The binder, a nanobody, covered an exposed β-strand and the loop leading into it on a WGR domain-containing protein from Chromatiaceae, a surface rich in glycine and basic residues. All structures and outcomes described here were model predictions, and none was tested by experiment.

Target sequence (possibly one domain of the protein): MYRWINDENGRHYQVILTQDLFGTWTLIASWGARDSRHGGAKRTSLPSREAGLARLKEIDRRRRRNGYRLVRGKLPDAESADS

Starting binder sequence: QVQLQESGGGLVQAGGSLTLSCAVSGLSFSRSDVGWFRQAPGKEREFVAAIRSSGRRRYYTDSVKGRFTISRDNAKNTVFLQMNSLKPEDTAVYYCAALEPVKENSPGDEEYNLYWGQGTQVTVSS

Predicted structure:
């Protein structure tokens, strides 16, 4: 599970990358505002785990650009400083 | 205006039973999946049970299987959680949640509105 929070506006965003009953890689996203009872969710099927990880990296870049910070989960990092 | 109203919570002794209700209005109930979540003090909210819009598929977390039963009545726009053989570990605020499809969903790219109720307290004394 991956979770981002924007402290300035109280919004949050969560993602799970998992396989369904048929082995299809699926990205399940949800979002809302802190203390709001209305939010959204999205389910996206993906052709592979690698496509899911690439989508996660894209999500992280976009969330951080929009003022979110990652507070749960570790992104797979092919560009790690240790490489 | 979407509303989810939980009811049926209260204080009960261990081994007892309660039925929670979730009355839903302001959305397309027949197209919506509905679930129950719970949150104990100092813990994260956790999944309990869910029922698909068709009423044919039901899901339970392992700790409640065989004790809890989820059902829906589309004529009343209501989802029920029958809780039997209650344990102190079931003590929590129980929340109803609904996933309503936002618009025509494409295969592999499905979007939903997610709505939460205010919660109802269930306390199981030993």
């Amino acid at each position: 599970m991956y979770r981002w929070i924007n402290d300035e506006n109280g919004r949050h965003y969560q993602v799970i990358l998992t396989q369904d009953l048929f082995g299809t890689w699926t990205l399940i996203a949800s979002w809302g505002a802190r203390d709001s009872r209305h939010g959204g969710a999205k389910r996206t099927s993906l052709p592979s785990r690698e496509a899911g990880l690439a989508r996660l990296k894209e999500i992280d870049r976009r969330r951080r650009r929009n003022g979110y910070r990652l507070v749960r989960g570790k992104l797979p990092d092919a560009e790690s400083a240790d490489s | 205006q979407v509303q989810l109203q939980e009811s049926g919570g209260g204080l009960v002794q261990a081994g007892g039973s309660l039925t929670l209700s979730c009355a839903v209005s302001g959305l397309s109930f027949s197209r919506s999946d509905v679930g129950w979540f719970r949150q104990a003090p100092g813990k994260e909210r956790e999944f309990v049970a869910a029922i698909r819009s068709s009423g044919r598929r039901r899901y339970y977390t392992d700790s409640v299987k065989g004790r809890f039963t989820i059902s829906r009545d589309n004529a009343k726009n209501t989802v029920f959680l029958q809780m039997n053989s209650l344990k102190p570990e079931d003590t929590a605020v129980y929340y109803c949640a609904a996933l309503e499809p936002v618009k025509e969903n494409s295969p592999g790219d499905e979007e939903y509105n997610l709505y939460w109720g205010q919660g109802t307290q269930v306390t199981v004394s030993s």

Residues were numbered sequentially along each chain, without an antibody scheme. In the starting complex, binder CDR3 ran along the target strand, with backbone hydrogen bonds from Gly108, Glu110, Tyr112 and Leu114 to target Ser45, Arg43, Ala41 and Gly39, respectively. Framework Trp116 continued this pairing to target Arg37. Each candidate was made by editing the incumbent, the best design up to that point, and was compared with it.

The predicted affinity conferred by Glu110Trp + Glu111Leu trailed that of the incumbent, the starting design. In CDR3, Trp110 kept the backbone bond to target Arg43, while Leu111 rested on target Trp31 instead of Lys42. The pose shifted, and binder Asp33 gained a salt bridge with target Arg43. Removing acidic side chains beside a basic strand may have been costly, but the effects of the two edits could not be separated.

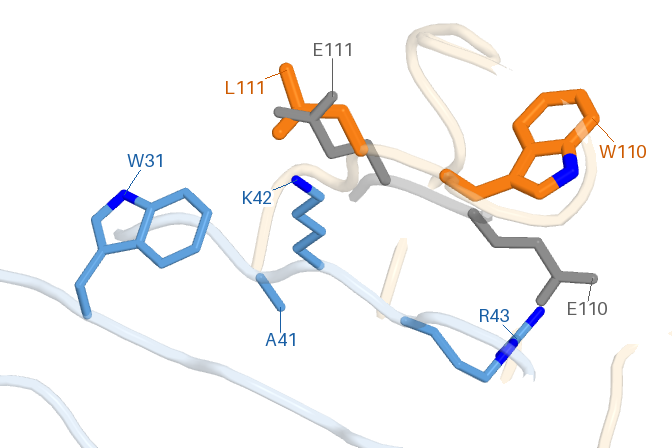
Glu110Trp + Glu111Leu near target Trp31, Ala41, Lys42 and Arg43, with old side chains in gray, new ones in orange and target residues in blue. These views use one predicted model apiece and draw its polar contacts as dashes; the description keeps to bonds found in a majority of the models.

Computed affinity following Gly108Asn + Asp109Glu turned out higher. Asn108 retained the backbone bond to target Ser45. Glu109 preserved the salt bridge with target Lys42 and added packing against that lysine and target Thr44, plausibly because its extra methylene supplied reach and surface without sacrificing charge. Neither CDR3 edit could be credited alone, and both passed into the new incumbent.

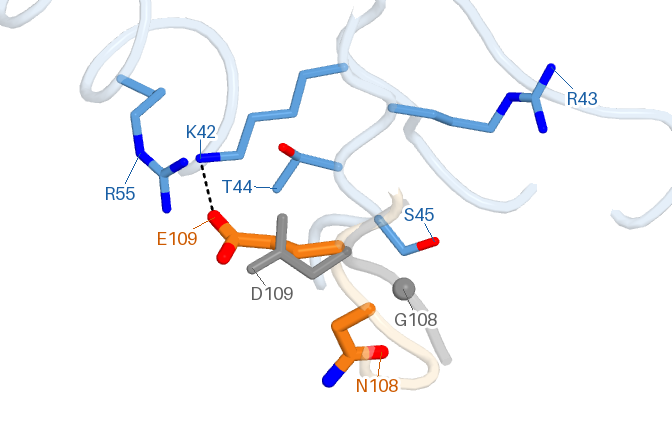
Gly108Asn + Asp109Glu beside target Lys42, Arg43, Thr44, Ser45 and Arg55.

The Asn105Ile candidate was predicted to be a worse binder than the incumbent. This CDR3 position had made no stable contact with the target, and isoleucine only grazed target Lys42, although binder Arg57 gained packing on target Phe22. These contacts did not explain the decline.

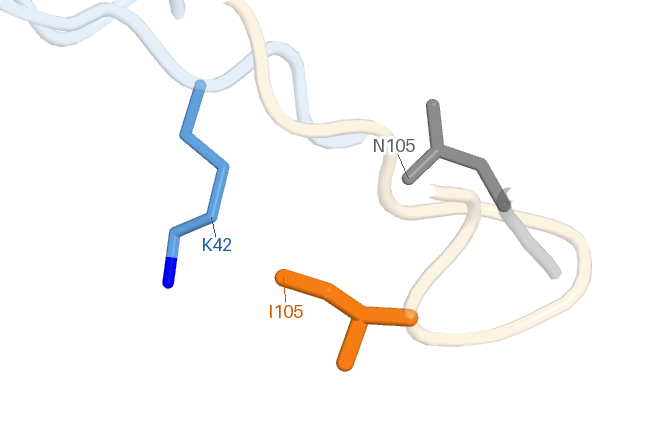
Asn105Ile near target Lys42, with the old binder superimposed on the new pose.

Upon Arg57Thr + Glu110Lys, the modelled complex formed about as readily, and the incumbent stood. CDR2 position 57 gave up a marginal contact with target Leu21. Lys110 lost the salt bridge that glutamate had made with target Arg43 but kept the backbone bond, while binder Asn108 and Glu111 gained packing on target Ser45 and Lys42, respectively. Tolerance of a charge reversal suggested that position 110 contributed mainly through its backbone.

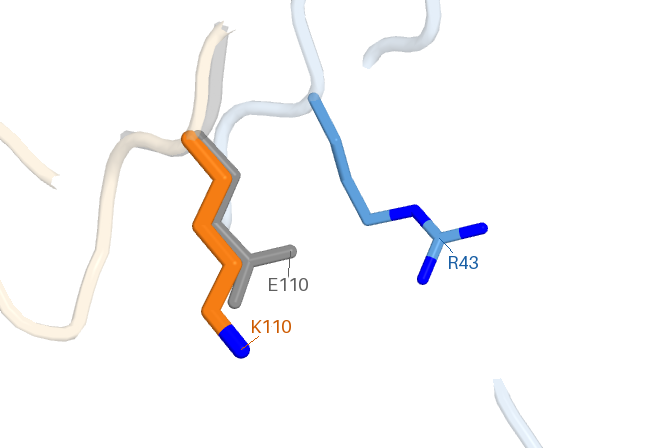
Glu110Lys beside target Arg43.

For Glu111Met, predicted affinity was similar to the incumbent's, and the edit was not retained. Glutamate had only brushed target Trp31, Ala41 and Lys42, whereas methionine settled against the tryptophan and the lysine. The added nonpolar contact may have just offset the loss of negative charge.

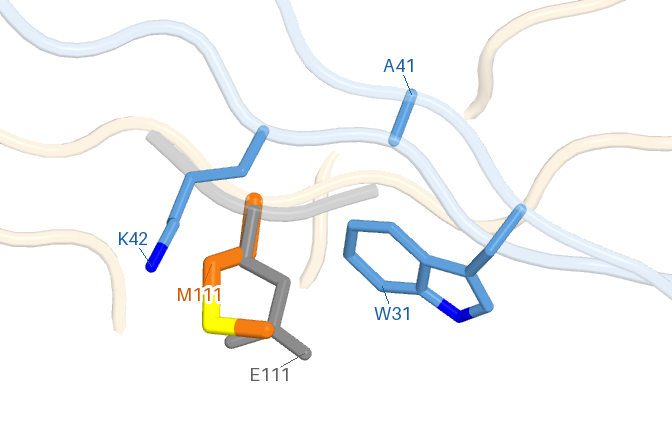
Glu111Met among target Trp31, Ala41 and Lys42.

The computed affinity conferred by Leu114Met fell short of the incumbent's. Leucine had lain over target Gly39 and Gly40, where the absence of side chains leaves the backbone open to close packing. Methionine kept the backbone bond to Gly39, but its packing moved to target Gly40 and Ala41. Binder Asn113 lost its hydrogen bond to target His38, while binder Glu111 gained contact with target Lys42. The flexible, unbranched chain probably fitted the glycine patch less well.

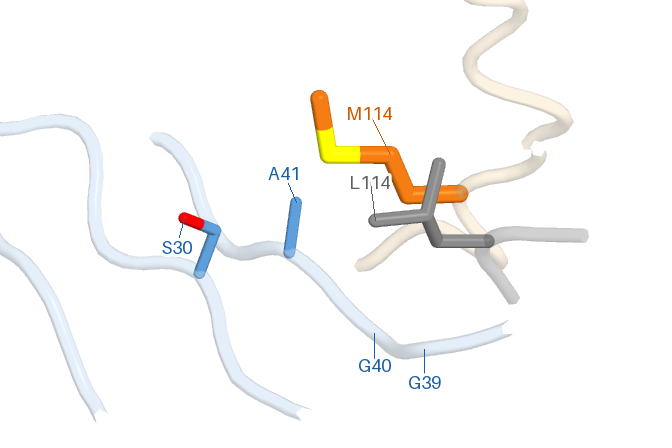
Leu114Met with target Ser30, Gly39, Gly40 and Ala41.

Predicted affinity following Leu114Glu turned out far lower. No reliable pose was obtained, so no new contacts could be assigned. A short, charged side chain in place of the leucine covering target Gly39 and Gly40 would probably have shed water without finding a compensating partner.

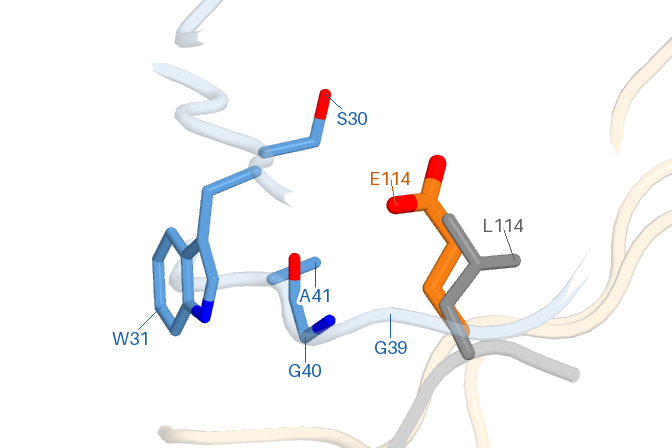
Leu114Glu with target Ser30, Trp31, Gly39, Gly40 and Ala41.

Leu99Ile + Leu114Phe gave a candidate expected to bind the target less well than the incumbent. In CDR3, position 99 lost its faint contact with target Ala41, while Phe114 kept the backbone bond and spread across target Gly39, Gly40 and Ala41. Binder Tyr112 no longer packed on that alanine, binder Asn113 lost its bond to target His38, and framework Glu44 lost its salt bridge with target Arg72. The rigid ring may have crowded its neighbors, although Ile99 could also have contributed.

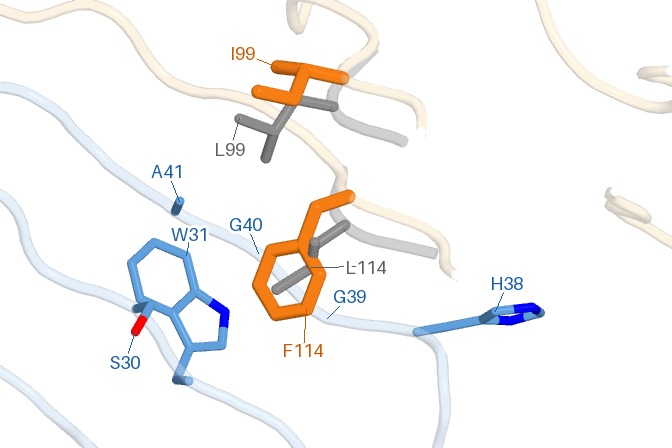
Leu99Ile + Leu114Phe with target Ser30, Trp31, His38, Gly39, Gly40 and Ala41.

Upon Glu111Ile + Tyr112Pro, the complex was predicted to form far less readily. The candidate could not be placed on the target with confidence. Glu111 had made only light contacts, but Tyr112 had both packed on target Ala41 and bonded to its backbone. Proline lacks an amide hydrogen and suits β-strands poorly, making it the likelier cause, though this was not isolated.

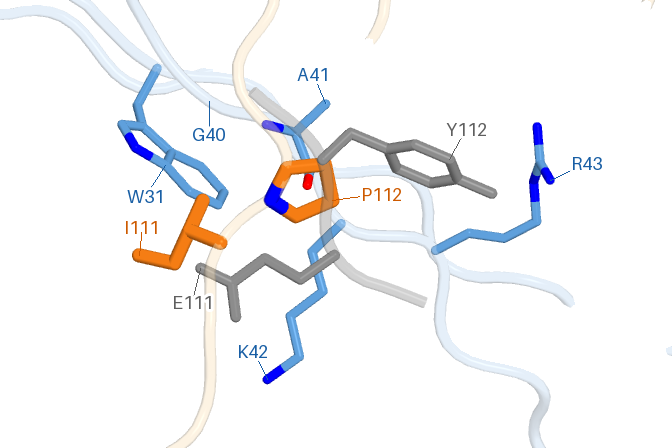
Glu111Ile + Tyr112Pro, superimposed on the earlier design's pose, with target Trp31, Gly40, Ala41, Lys42 and Arg43.

For Val34Met + Glu110Val + Tyr112Phe, computed affinity was higher than the incumbent's. CDR1 position 34 made no lasting target contact before or after. Val110 kept the backbone bond to target Arg43 without the salt bridge, and Phe112 kept its hold on target Ala41 while adding packing on that arginine. The pose shifted: binder Asp33 now paired with target Arg43, and binder Glu44 exchanged target Arg72 for Arg3. Binder Glu109 lost contact with target Thr44, and binder Asn113 its bond to target His38. Valine's preference for strands and phenylalanine's nonpolar ring may both have helped, but credit could not be divided. All three edits entered the incumbent.

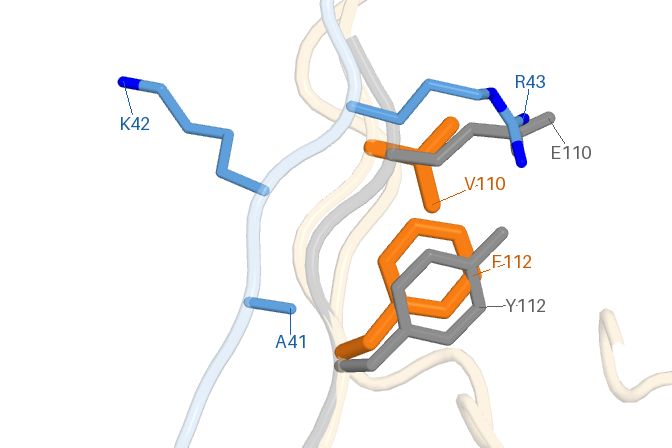
Glu110Val and Tyr112Phe along target Ala41, Lys42 and Arg43.

The predicted affinity conferred by Tyr59Asp + Leu114Arg lagged far behind the incumbent's. In CDR2, Tyr59 had packed on target Thr18, Asp20 and Thr26, and aspartate kept none of these contacts. Arg114 preserved leucine's interactions with the target glycines and added a hydrogen bond to the backbone of target Trp31. The contacts therefore pointed toward position 59, where an acid had replaced a broad ring close to an acidic target residue.

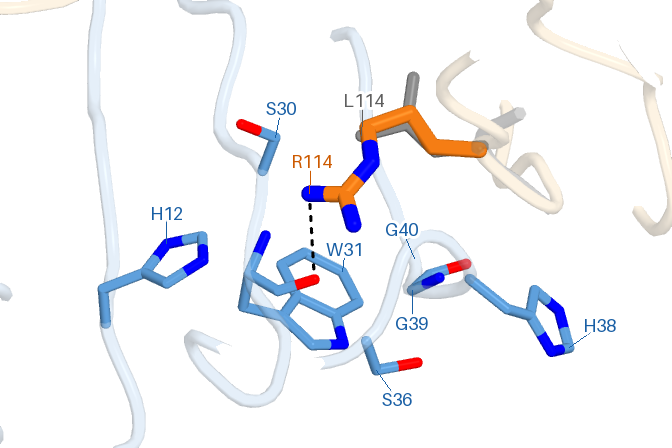
Leu114Arg with target His12, Ser30, Trp31, Ser36, His38, Gly39 and Gly40.

Modelled affinity following Asn108Gly + Val110Thr turned out lower. The backbone bonds to target Ser45 and Arg43 survived, but glycine could not reproduce asparagine's packing on the serine. In CDR2, Arg57 lost a hydrogen bond to target Thr24 and Tyr59 lost contact with target Thr26. Greater flexibility at 108, greater polarity at 110, or both may have loosened the fit.

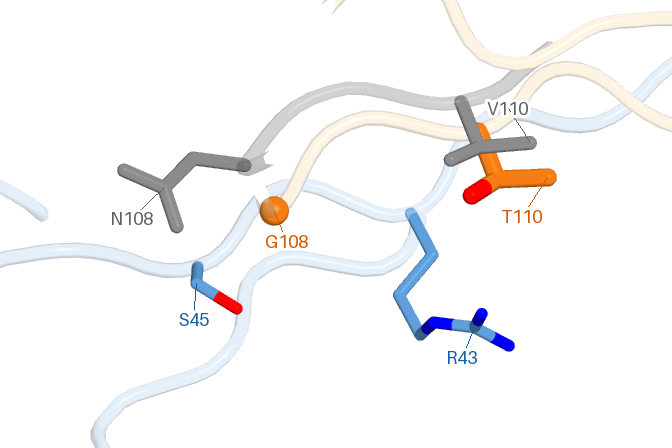
Asn108Gly + Val110Thr opposite target Arg43 and Ser45.

The Arg58Thr + Asn105Pro + Glu111Pro candidate was computed to be a much worse binder than the incumbent. It yielded no dependable pose. Previously, CDR2 Arg58 had packed on target Leu21 and bonded to its backbone, Glu111 had rested on target Lys42, and Asn105 had lacked a stable partner. Proline at 111, amid the paired CDR3 strand, was a plausible source of distortion, but no single edit could be blamed.

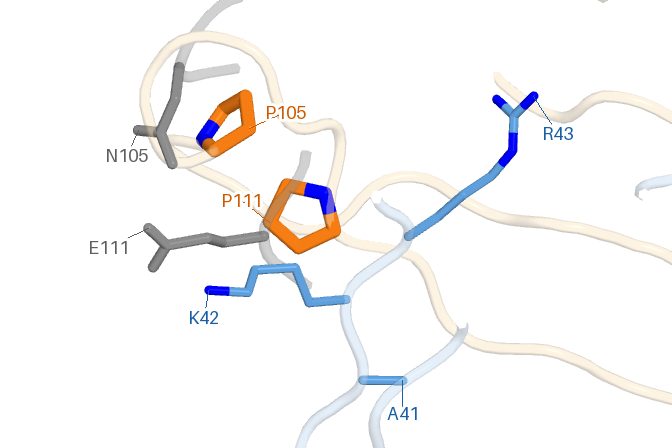
Asn105Pro and Glu111Pro with target Ala41, Lys42 and Arg43.

Upon Tyr115Trp, the predicted complex formed more readily, and this candidate became the incumbent. Both the old and the new CDR3 side chain packed on target His38. With the contact partner unchanged, the gain presumably came from the larger indole covering the histidine more fully.

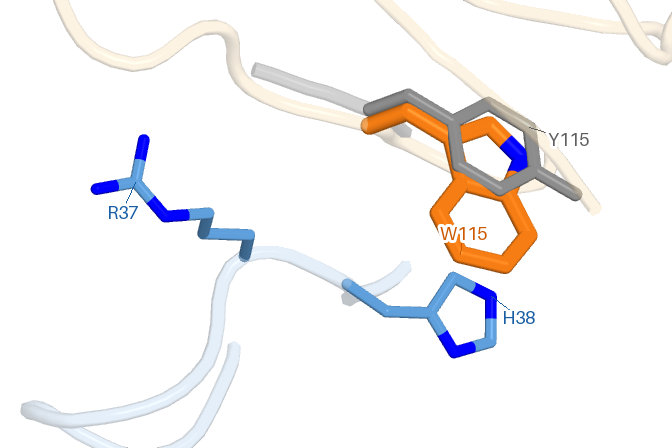
Tyr115Trp beside target Arg37 and His38.

For Arg56Gly + Glu109Gly, expected affinity was far below the incumbent's. CDR2 position 56 lost a glancing contact with target Phe22, and position 109 went from packing on target Lys42 to merely skimming target Lys42, Arg43 and Thr44. In the shifted pose, binder Glu44 and Glu111 gained salt bridges with target Arg72 and Lys42, respectively. However, binder Asp33 parted from target Arg43, and framework Phe37 and Glu44 lost their packing on target Ile16 and Arg3. Removing both bulk and charge at 109 was a likely contributor.

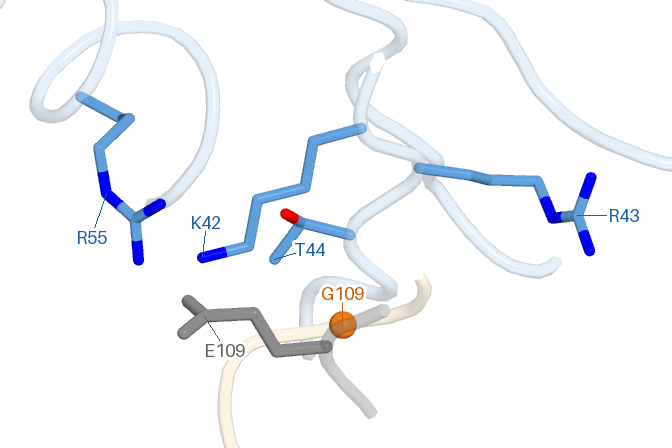
Glu109Gly with target Lys42, Arg43, Thr44 and Arg55.

The modelled affinity conferred by Asp33Asn trailed that of the incumbent. The CDR1 salt bridge with target Arg43 dwindled to a faint contact. Binder Phe37 also came off target Ile16, and binder Arg57 and Arg58 lost hydrogen bonds to target Thr24 and Leu21. Since asparagine is nearly the same size as aspartate, the charge appeared to be what mattered, perhaps by steadying this side of the interface.

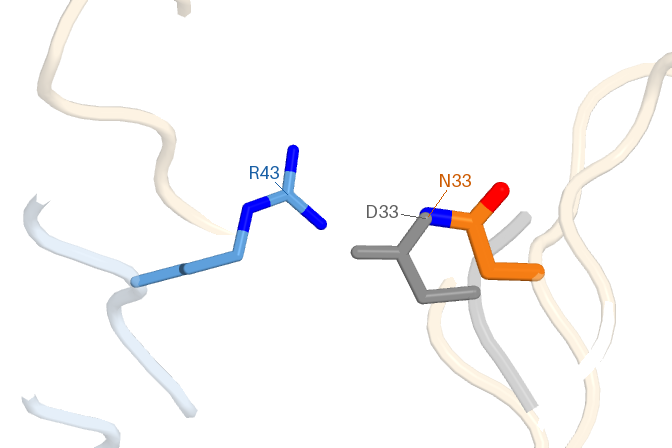
Asp33Asn facing target Arg43.

Computed affinity following Glu109Leu + Phe112Leu turned out much lower. Leu109 still packed on target Lys42. Leu112 retained its interactions with target Ala41 but leaned on target Lys42 rather than Arg43. Binder Arg57 gained packing on target Asp20, yet binder Phe37, Arg57 and Arg58 lost the same interactions as in the preceding candidate. Loss of either the charge or the aromatic ring could have been responsible.

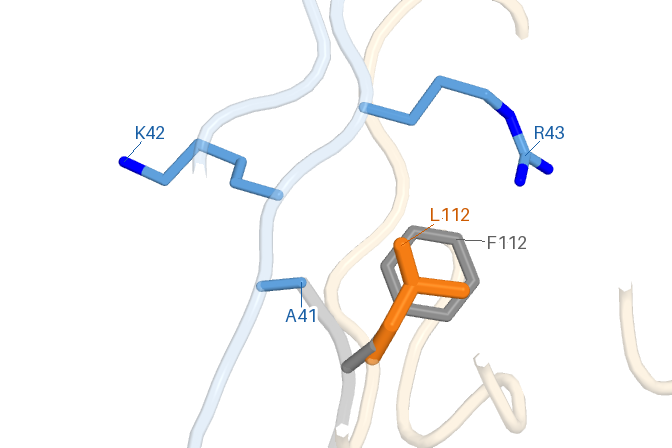
Phe112Leu with target Ala41, Lys42 and Arg43.

The Arg58Thr + Asn108Gly + Leu114Arg candidate was predicted to bind about as well as the incumbent, which was kept. Thr58 lost the backbone bond and most contact with target Leu21, and Gly108 kept only its backbone bond to target Ser45. Arg114 still covered the target glycines and reached target Ser30 and the Trp31 backbone with hydrogen bonds. Framework Arg45 and Phe47 gained hydrogen bonds involving target Gln14, and Arg45 also with target Arg3, while binder Phe37, Tyr59 and Tyr60 lost packing on target Ile16, Gln19 and Leu21, respectively. Gains apparently balanced losses. The tolerance of arginine here strengthened the inference that Tyr59Asp had driven the earlier large drop.

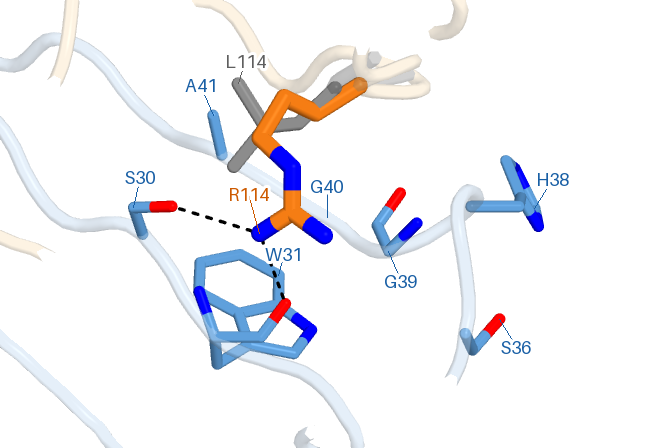
Leu114Arg with target Ser30, Trp31, Ser36, His38, Gly39, Gly40 and Ala41.

Upon Glu109Leu, the modelled complex formed far less readily. Leucine packed on target Lys42 as glutamate had, but binder Arg58 lost its backbone bond to target Leu21 and binder Tyr59 its contact with target Gln19. Packing alone seemed insufficient, implicating the negative charge near target Lys42 and Arg55. This edit was also enough to account for the earlier decline with Phe112Leu, whose own effect remained unresolved.

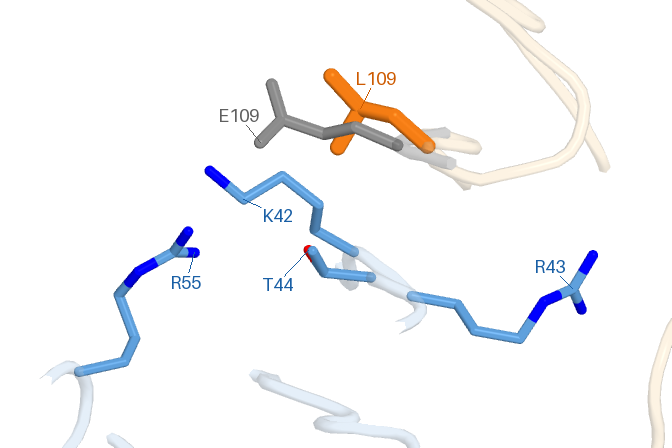
Glu109Leu with target Lys42, Arg43, Thr44 and Arg55.

The best design overall carried Val34Met + Gly108Asn + Asp109Glu + Glu110Val + Tyr112Phe + Tyr115Trp. It was predicted to bind far better than the starting design, with a confidently modelled interface.

Final binder sequence: QVQLQESGGGLVQAGGSLTLSCAVSGLSFSRSDMGWFRQAPGKEREFVAAIRSSGRRRYYTDSVKGRFTISRDNAKNTVFLQMNSLKPEDTAVYYCAALEPVKENSPNEVEFNLWWGQGTQVTVSS

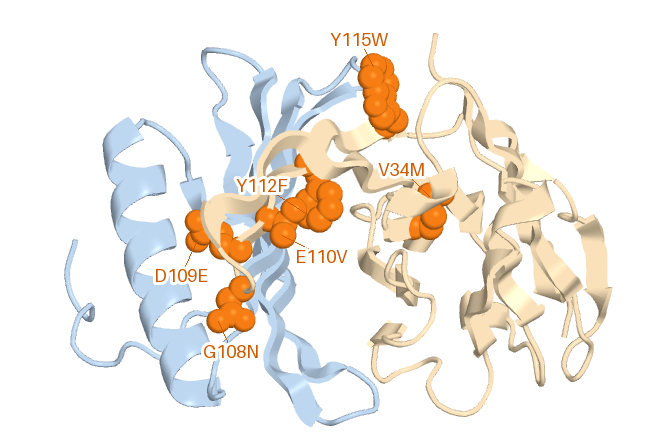
The whole final complex, with the target in pale blue, the binder in pale orange and side chains that differ from the start as orange spheres.

Taken together, the predictions favored a binder that paired its backbone with the target from Arg37 to Ser45, through binder positions 108, 110, 112, 114 and 116. They favored acids facing the basic surface, especially Glu109 beside target Lys42 and Asp33 against target Arg43, whereas the charge at 110 or 111 was dispensable. Tryptophan was preferred at 115 against target His38, and leucine at 114 over target Gly39 and Gly40, with arginine tolerated in one combination. Asn108, Val110 and Phe112 were supported only as parts of combined edits. A second patch, spanning target Ile16 to Thr26, appeared to need the ring of binder Tyr59, with Phe37, Arg57 and Arg58 alongside. The predictions argued against proline within the paired strand, methionine or especially glutamate at 114, loss of the aromatic ring at 59, and removal of the negative charge at 33 or 109.